# Redesigning a minibinder's contact face, step by step

The target was a DUF3572 domain-containing protein from Rhodospirillales, and the sequence used may be one domain of it. Everything below, structures and outcomes alike, was computed; nothing was measured in a laboratory.

Target sequence: MGVTAKQGSAPQGGAATQAEIVALRALAWLMSDEDRALRFLTASGCDATSLRRRANDPLLLGSVLDVIMEDEASLIEFSAWADLEPAAAARARRLLPGAWSESQLP

The binder was a minibinder of 92 residues.

Starting design: MSIEQEFFLRIVEKAREKGLITEEQKKELEKFGETDDWQIIVRGVEQLLVIIVKNNENDPDKDEEIREIIDEIAEGLIDVPDEIIKEKKKNQ

Structure prediction before any mutation:
């Protein structure tokens, strides 16, 4: 009598929001450590002031994932920290708007 | 209370006001704000985000409210470490 066992319902309408939250968790991870934060600022060519201007810019969240995904060790470390599959970052990136969206396609 | 603690407790309070977390979840999250250790506070921010997704994953009507708190969290994640670094250099 186990043929009716169904697991959960898929979330709907919230996929883009969930993707933004994955990217925000990545930002939290980057900014939690001084050396990681400096490396991110250097790689993005920004200082904290210019990054602050973009804090409400949805393009920022995509760029955070771009930087992390450019370095496989960083991607693995973030994913372990957040208890996510490494593929989750790429899935989230594809759902986020951005001028850099083409750089993430296989 | 430190800049780190003020930031974290503020976003937890806003999440509660927006109905994204329960009062019980708010009390649990506030424990992360009992220290000014930025790494512990960032874990609290991460836990807040996980809870928001879990509570509202079946309710797309909350997307706008979640985005508002995302914006505020992003601002704090950028500003707070910068302020901490400046404060430490001042005290050296």
């Amino acid at each position: 009598m186990g043929v009716t066992a169904k697991q959960g319902s898929a979330p709907q309408g919230g996929a883009a929001t969930q993707a933004e939250i994955v990217a925000l968790r990545a930002l939290a991870w980057l900014m939690s450590d001084e050396d990681r934060a400096l490396r991110f600022l250097t790689a993005s060519g920004c200082d904290a002031t210019s990054l602050r201007r973009r804090a409400n810019d949805p393009l920022l969240l995509g760029s955070v994932l771009d930087v992390i995904m450019e370095d496989e060790a960083s991607l693995i470390e973030f994913s372990a920290w957040a208890d996510l599959e490494p593929a989750a970052a790429a899935r989230a990136r594809r759902l986020l708007p951005g001028a850099w969206s083409e750089s993430q396609l296989p | 209370m430190s800049i780190e603690q003020e930031f974290f407790l503020r976003i937890v309070e806003k999440a509660r006001e927006k109905g994204l977390i329960t009062e019980e979840q708010k009390k649990e999250l506030e424990k992360f704000g009992e220290t000014d250790d930025w790494q512990i506070i960032v874990r609290g921010v991460e836990q807040l985000l996980v809870i928001i997704v879990k509570n509202n994953e079946n309710d797309p009507d909350k997307d706008e409210e979640i985005r508002e708190i995302i914006d505020e969290i992003a601002e704090g994640l950028i500003d707070v470490p910068d302020e901490i670094i400046k404060e430490k250099k001042k005290n050296q």

Two binder helices, the third and the fourth, met the target. Along the middle of the interface, the binder's L49, V53, I70, I73, L77 and I78 lay against a largely nonpolar strip of target helices that included I21, L24, L27, A28 and L51. This is ordinary hydrophobic packing, in which oily side chains shelter one another from water.

Polar contacts surrounded that strip. On binder helix 3, W38 hydrogen-bonded to the backbone of target M31, R43 did the same with the backbone of target W81, and E46 paired its negative charge with target R25. On binder helix 4, D63 hydrogen-bonded to target T17, R67 formed a salt bridge with target E20, E75 hydrogen-bonded to target N56, and D79 formed a salt bridge with target R52. Binder D82 rested against target A48.

Each step below made two mutations together in the best design so far, called the incumbent. A pair replaced the incumbent only if it was predicted to bind better. Because mutations came in pairs, a single step could rarely say which of the two mattered.

**Step 1.** It would seem that N to P at position 58 and I to Y at position 70 left predicted affinity for the target lower, so the starting design stayed the incumbent. The binder's N58, in a loop, had touched nothing steadily, while P58 met target G14. Y70 kept I70's contacts with target I21 and L24 and added T17. Elsewhere, binder L49 lost R25, V53 lost Q18, and D63 lost its hydrogen bond to T17. The bulkier ring may have suited this spot less well than isoleucine, though the loop mutation could also have contributed.

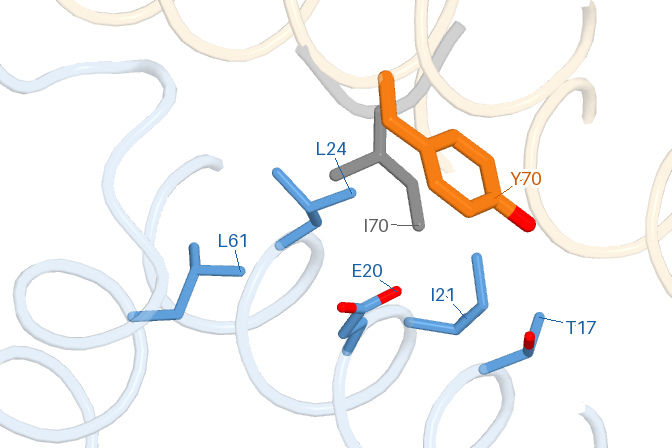
I to Y at position 70, with the old side chain in gray, the new one in orange and target residues T17, E20, I21, L24 and L61 in blue. These views use one predicted model apiece and draw its polar contacts as dashes; the description keeps to bonds found in a majority of the models.

**Step 2.** Where D to G at position 63 and I to Q at position 78 were made, this binder's predicted affinity slipped a long way, and the incumbent was kept. G63 has no side chain, so the hydrogen bond from D63 to target T17 disappeared. Q78 still touched target L51 and A55 but no longer R52. New contacts from binder Q39 to target S32 and from binder K88 to target E34 did not make up the difference. A likely reason is that glutamine put a polar group where isoleucine had offered an oily one, but the two losses were not separated.

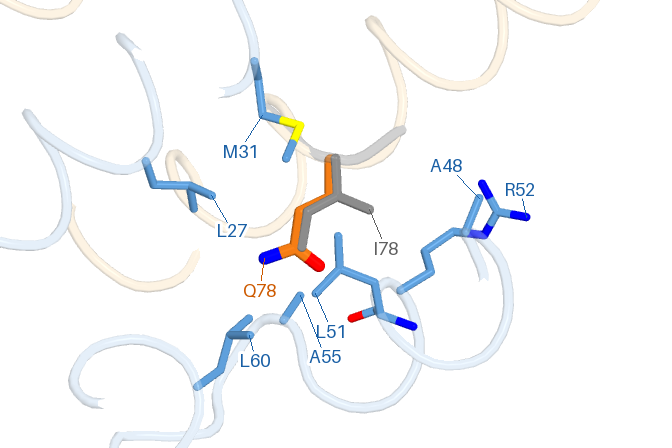
I to Q at position 78, shown with target residues L27, M31, A48, L51, R52, A55 and L60.

**Step 3.** In comparison to the incumbent, the binder carrying E to R at position 75 and I to H at position 85 showed essentially no change in predicted affinity for the target, and it was not carried forward. E75 had hydrogen-bonded to target N56 and packed against A55; R75 kept only the A55 contact. I85 had no steady partner, and H85 came only marginally near target E34. The hydrogen bond to N56 may therefore have been worth little, unless the second mutation hid its loss.

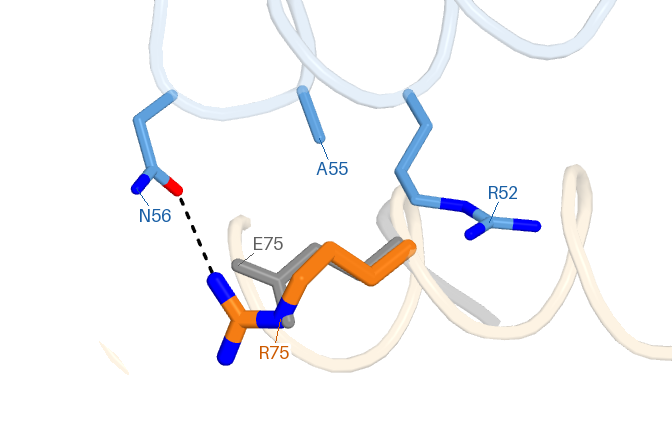
E to R at position 75, shown with target residues R52, A55 and N56.

**Step 4.** If R to Y at position 43 and R to K at position 67 were tested together, the variant would be expected to come out about level with the incumbent, which remained in place. R43 had packed against target W81 and hydrogen-bonded to its backbone; Y43 made no steady contact. K67 preserved the salt bridge to target E20, as its matching positive charge would suggest. Binder K88 gained a salt bridge with target E34, while D63 lost its hydrogen bond to T17. Those shifts may have offset one another.

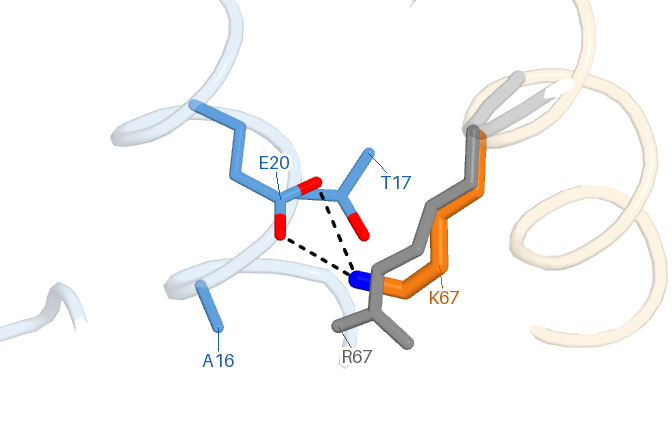
R to K at position 67, shown with target residues A16, T17 and E20.

**Step 5.** On the matter of R to Y at position 43 and I to L at position 78, predicted binding was essentially unaffected, and the incumbent stood. Y43 again gave up the R43 hydrogen bond, keeping only a faint touch on target W81. L78 held on to target L51 and A55 and exchanged R52 for L27. Binder I84 gained target E34, and E75 lost its hydrogen bond to N56. Leucine is as oily as isoleucine and about the same size, which probably explains why position 78 accepted it.

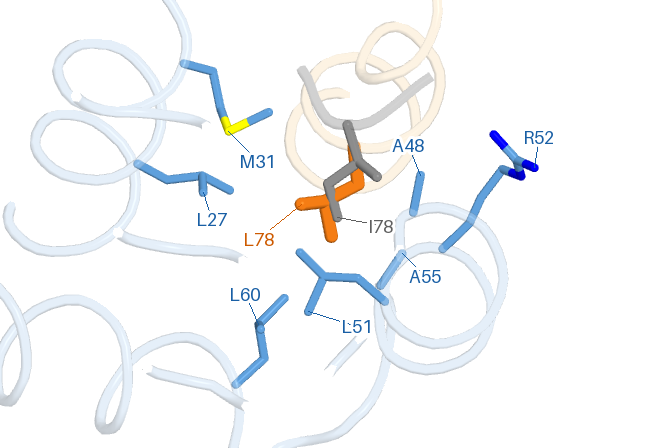
I to L at position 78, shown with target residues L27, M31, A48, L51, R52, A55 and L60.

**Step 6.** Against the target, the variant with I to W at position 70 and I to H at position 85 was predicted to perform far worse than the incumbent, so neither mutation was kept. W70 touched the same target residues as I70 had, I21 and L24, and H85 gained a hydrogen bond to target E34. Yet binder L49 lost R25, V53 lost Q18 and D63 lost its bond to T17, the same three losses seen with Y70. H85 had also been present in the level pair of step 3, so suspicion falls on the tryptophan, whose bulk may have disturbed its neighbors.

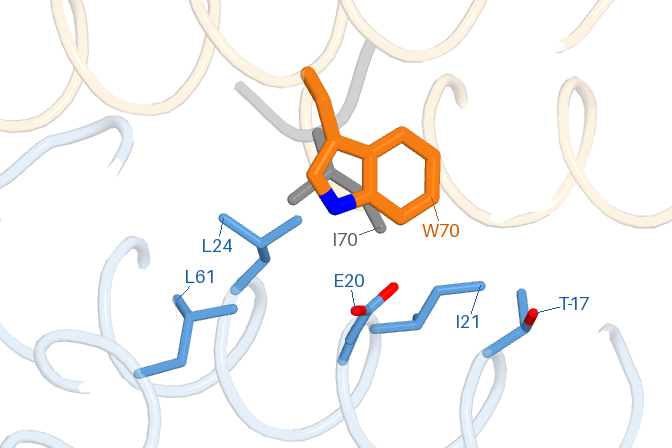
I to W at position 70, shown with target residues T17, E20, I21, L24 and L61.

**Step 7.** It would seem that V to A at position 42 and D to S at position 71 left predicted affinity about where it was, and the incumbent was retained. V42 had packed against target A28, S32 and W81; the smaller A42 reached only S32. D71 had packed against target N56, and S71 hydrogen-bonded to it instead. Binder K88 gained a salt bridge with target E34, while D63 lost its bond to T17. The trimmed valine may have been balanced by gains elsewhere, but the contacts do not settle it.

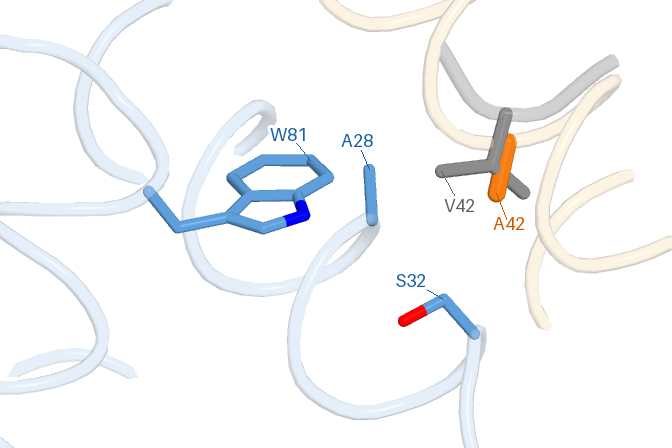
V to A at position 42, shown with target residues A28, S32 and W81.

**Step 8.** Where I to V at position 52 and I to P at position 73 were made, this binder's predicted affinity slipped very far, and the incumbent was unchanged. I52 had only grazed target I21, whereas I73 had packed against target L24. Neither new side chain could be placed reliably in the model, so its contacts cannot be read. Proline tends to disrupt helices, and position 73 lies within one, making it the likelier culprit.

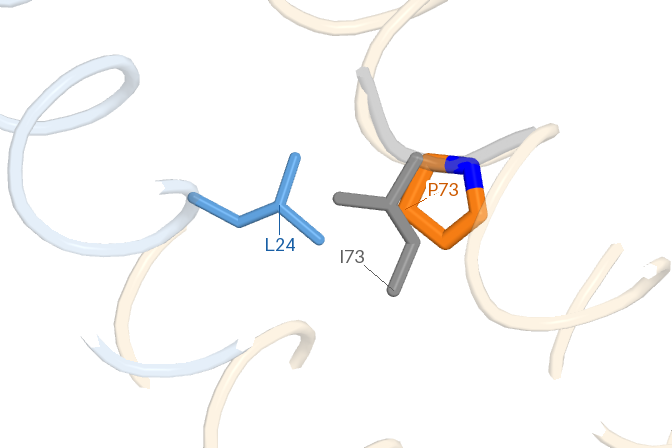
I to P at position 73, shown with target residue L24.

**Step 9.** In comparison to the incumbent, the binder carrying V to L at position 42 and L to F at position 49 showed a large predicted loss of affinity for the target, and it was set aside. L42 kept target S32 but lost A28 and W81. F49 retained all of L49's partners, I21, L24 and R25. Around them, binder R43 no longer packed against W81, D63 lost its bond to T17, and I73 lost L24, though A74 gained A55 and I78 gained L27. Both replacements were larger, and the added bulk may have crowded the interface.

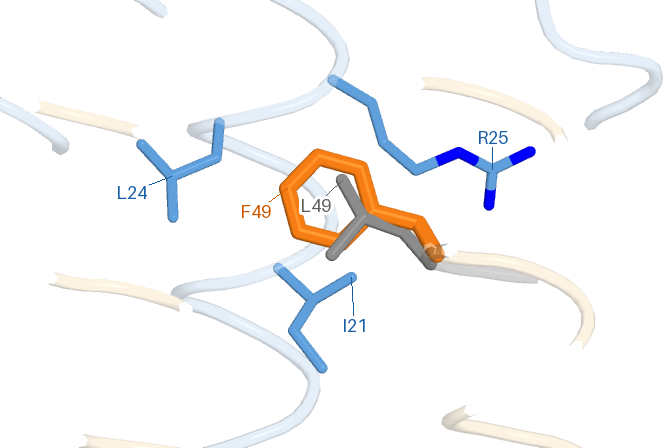
L to F at position 49, shown with target residues I21, L24 and R25.

**Step 10.** If E to Q at position 46 and E to Q at position 75 were tested together, the variant would be expected to come out ahead of the incumbent, and it became the new one. Q46 replaced the E46 salt bridge to target R25 with a hydrogen bond, kept its packing on R25 and W81, and added A82. Q75 kept target A55 and exchanged the hydrogen bond to N56 for one to the backbone of R52. Neutral glutamine can still hydrogen-bond, so losing the charge need not have cost much. Which mutation brought the gain is unknown.

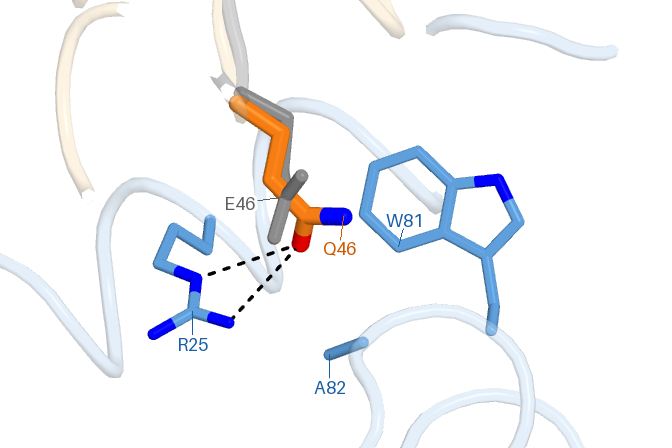
E to Q at position 46, shown with target residues R25, W81 and A82.

**Step 11.** On the matter of Q to H at position 39 and D to F at position 63, predicted binding suffered badly, so the step 10 design remained the incumbent. Q39 had been lightly in touch with target S32 and D33; H39 touched only S32, just as lightly. D63 had been near target G13 and T17, and F63 packed against G14 instead. The whole binder shifted on the target, with Q46 losing R25 and A82 and V53 losing Q18. The large ring at position 63 may have forced that shift, but H39 cannot be ruled out.

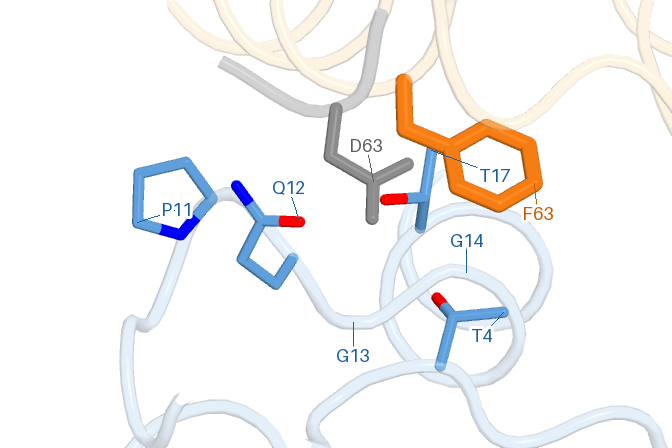
D to F at position 63, shown with target residues T4, P11, Q12, G13, G14 and T17.

**Step 12.** Against the target, the variant with R to Q at position 67 and D to F at position 82 was predicted to perform better than the incumbent, and both mutations were carried forward. Q67 gave up the salt bridge to target E20 and scarcely touched it. D82, which in this incumbent had formed a salt bridge with target R52, became F82, packed against M31, L41, A48 and R52. Binder I70 also gained E20. The likely benefit was the broad nonpolar contact of the phenylalanine, apparently worth more than two charge pairs.

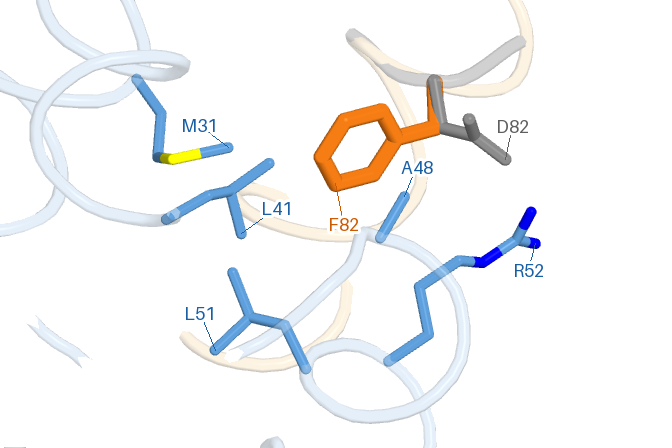
D to F at position 82, shown with target residues M31, L41, A48, L51 and R52.

**Step 13.** It would seem that Q to R at position 67 and I to W at position 78 left predicted affinity much lower, and the incumbent was kept. R67 recovered the salt bridge to target E20. W78 held target L27, L51 and A55 and reached M31, F40 and L60, but lost R52. Binder E83 lost a salt bridge with R52, and I70 lost E20, while D63 gained G13 and D71 gained a hydrogen bond to N56. More contacts did not mean better predicted binding here; tryptophan may simply have been too large for the site.

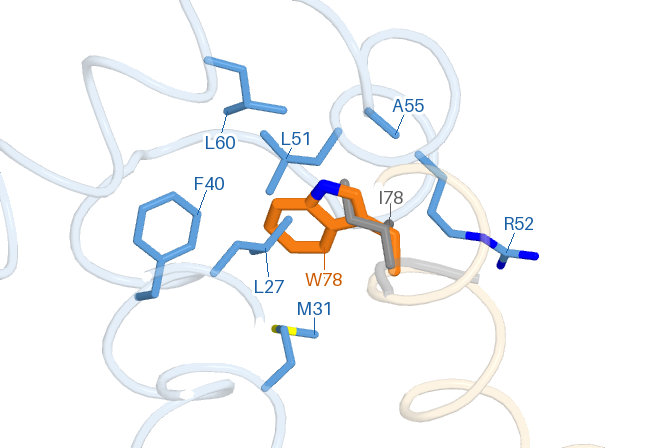
I to W at position 78, shown with target residues L27, M31, F40, L51, R52, A55 and L60.

**Step 14.** Where Q to K at position 67 and D to Q at position 79 were made, this binder's predicted affinity slipped, and the incumbent held. K67 lightly touched target T17 and E20 without forming a firm salt bridge. Q79 replaced the D79 salt bridge to target R52 with a hydrogen bond. Binder D71 lost N56, Q75 lost its bond to the R52 backbone, and F82 lost M31. Removing the negative charge facing R52 is a plausible cause, though the lysine came with it.

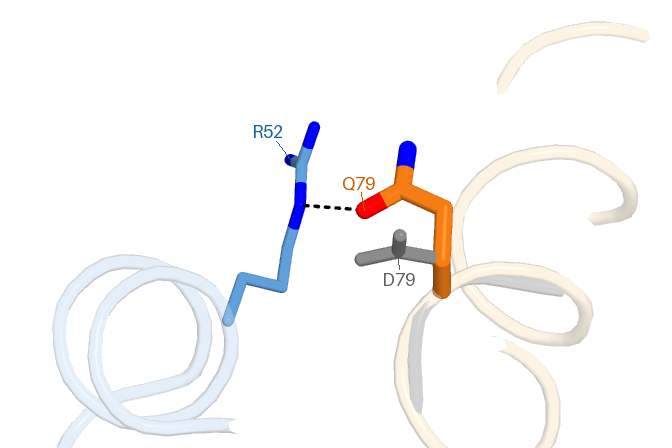
D to Q at position 79, shown with target residue R52.

**Step 15.** In comparison to the incumbent, the binder carrying I to S at position 66 and A to W at position 74 showed a large predicted loss of affinity for the target, and it was dropped. I66 had packed against target T17; S66 touched nothing steadily. A74 had brushed L24, L27, A55 and N56, while W74 packed against L24, L27, A55, L60 and L61 and hydrogen-bonded to the backbone of L51. Binder L49 lost R25, V53 lost Q18 and I70 lost E20. The large ring may have gained its own contacts at its neighbors' expense, with the lost isoleucine possibly adding to the harm.

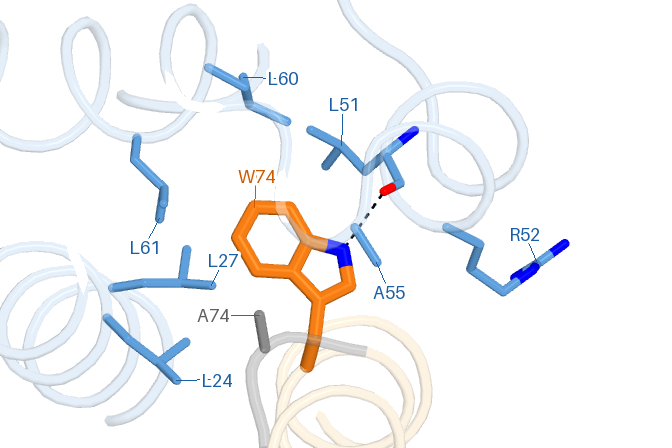
A to W at position 74, shown with target residues L24, L27, L51, R52, A55, L60 and L61.

**Step 16.** If D to L at position 63 and P to F at position 81 were tested together, the variant would be expected to come out ahead of the incumbent, and it took over that place. D63 had only brushed target G13, G14 and T17; L63 packed against G13 and T17. P81 had packed against target M31, and F81 added A37. Binder K88 gained a salt bridge with target E34, while F82 gave up M31. Both mutations added nonpolar contact, which probably helped, but their shares cannot be divided.

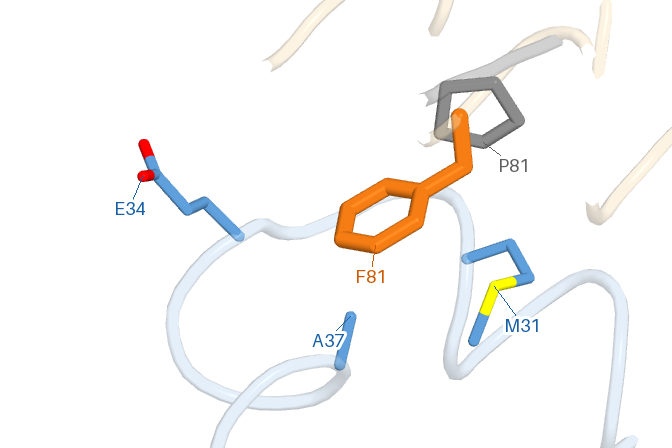
P to F at position 81, shown with target residues M31, E34 and A37.

**Step 17.** On the matter of Q to E at position 39 and Q to D at position 46, predicted binding was essentially unaffected, and the incumbent stayed. Q39 had hydrogen-bonded to the backbone of target S32; E39 instead put a negative charge near target D33, which carries the same charge. D46 restored a salt bridge to target R25 and kept W81, but lost A82. A favorable charge pair and an unfavorable one may have roughly cancelled.

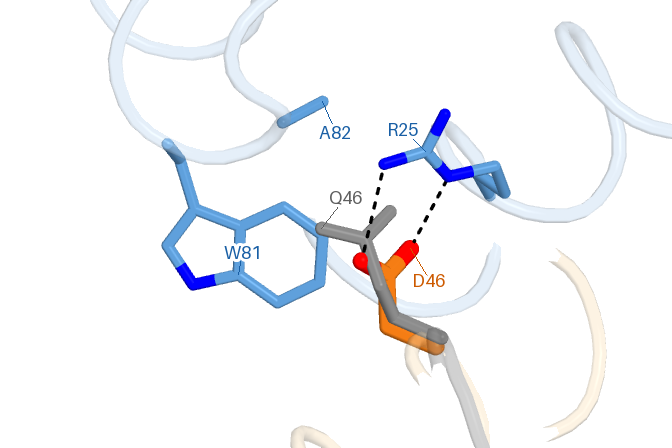
Q to D at position 46, shown with target residues R25, W81 and A82.

**Step 18.** Against the target, the variant with R to V at position 43 and E to D at position 83 was predicted to perform about on par with the incumbent, which was not replaced. V43 lost both the packing against target W81 and the hydrogen bond to its backbone. D83 formed a salt bridge with target R52, which E83 had only grazed. The new charge pair may have paid for the lost contacts at position 43, or neither may have counted for much.

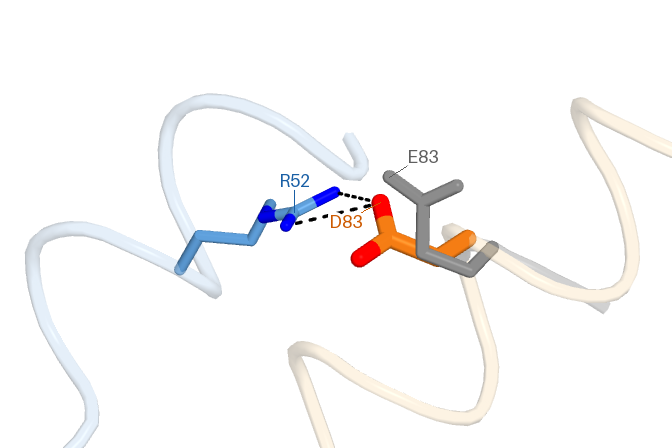
E to D at position 83, shown with target residue R52.

**Step 19.** It would seem that R to Q at position 43 and L to R at position 77 left predicted affinity far lower, and the step 16 design remained the incumbent. R43 had held target W81, and L77 had packed against target L27 and A28. Neither replacement could be placed dependably, so no new contacts can be described. Position 43 had been changed in three level pairs, which points toward R77: a positive charge is poorly suited to an oily surface.

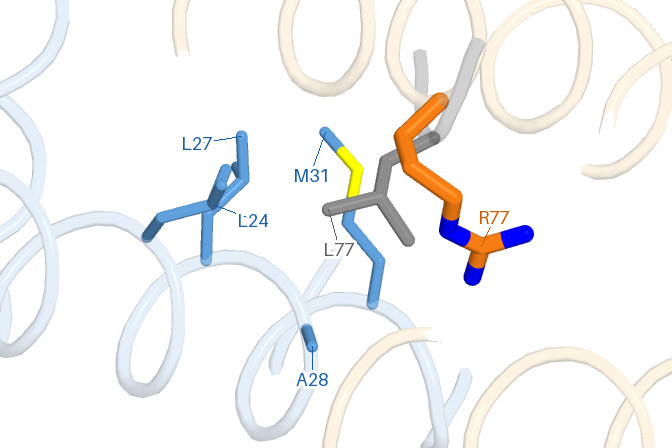
L to R at position 77, shown with target residues L24, L27, A28 and M31.

The best design overall was therefore the one from step 16, carrying E46Q, D63L, R67Q, E75Q, P81F and D82F. It was predicted to bind far better than the starting design.

Final design: MSIEQEFFLRIVEKAREKGLITEEQKKELEKFGETDDWQIIVRGVQQLLVIIVKNNENDPDKLEEIQEIIDEIAQGLIDVFFEIIKEKKKNQ

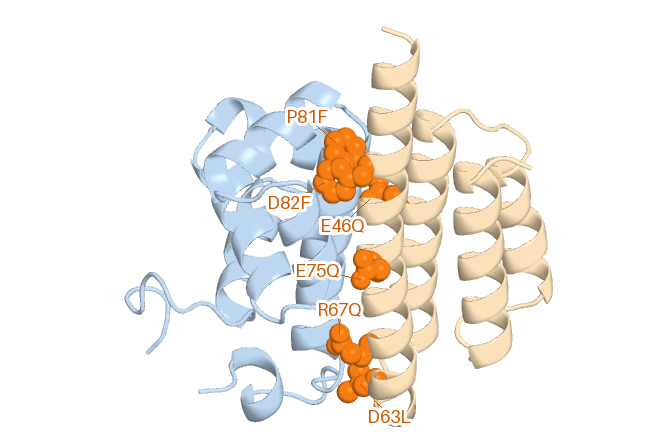
The whole final complex, with the target in pale blue, the binder in pale orange and the side chains that differ from the start as orange spheres.

**What this target wants from a binder**

The predictions favor an oily core that fits closely. Binder positions 49, 53, 70, 73, 77 and 78 carry it, facing target I21, L24, L27, A28 and L51. Medium-sized aliphatic side chains look safest. At position 78, leucine was tolerated, while glutamine and tryptophan each appeared in pairs predicted to be far worse. Both aromatic replacements at position 70 came with losses, as did F49, W74, P73 and R77, though every one had a partner mutation.

Toward the end of helix 4, the predictions favor large aromatic side chains at positions 81 and 82, against target M31, A37, L41 and A48. Leucine at position 63 belonged to a winning pair, whereas glycine and phenylalanine there belonged to losing ones, so modest nonpolar bulk seems the better choice.

Around the rim, charge matters less uniformly. An acid at position 79, facing target R52, looks worth keeping. Position 46 needs a partner for target R25, and glutamate, glutamine and aspartate all provided one. Position 67 did not need its salt bridge to target E20, and position 43 looked forgiving.

What to avoid is polar or charged groups in the oily core, proline within the helix, and oversized rings where the fit is already close. A longer list of contacts did not guarantee a better prediction.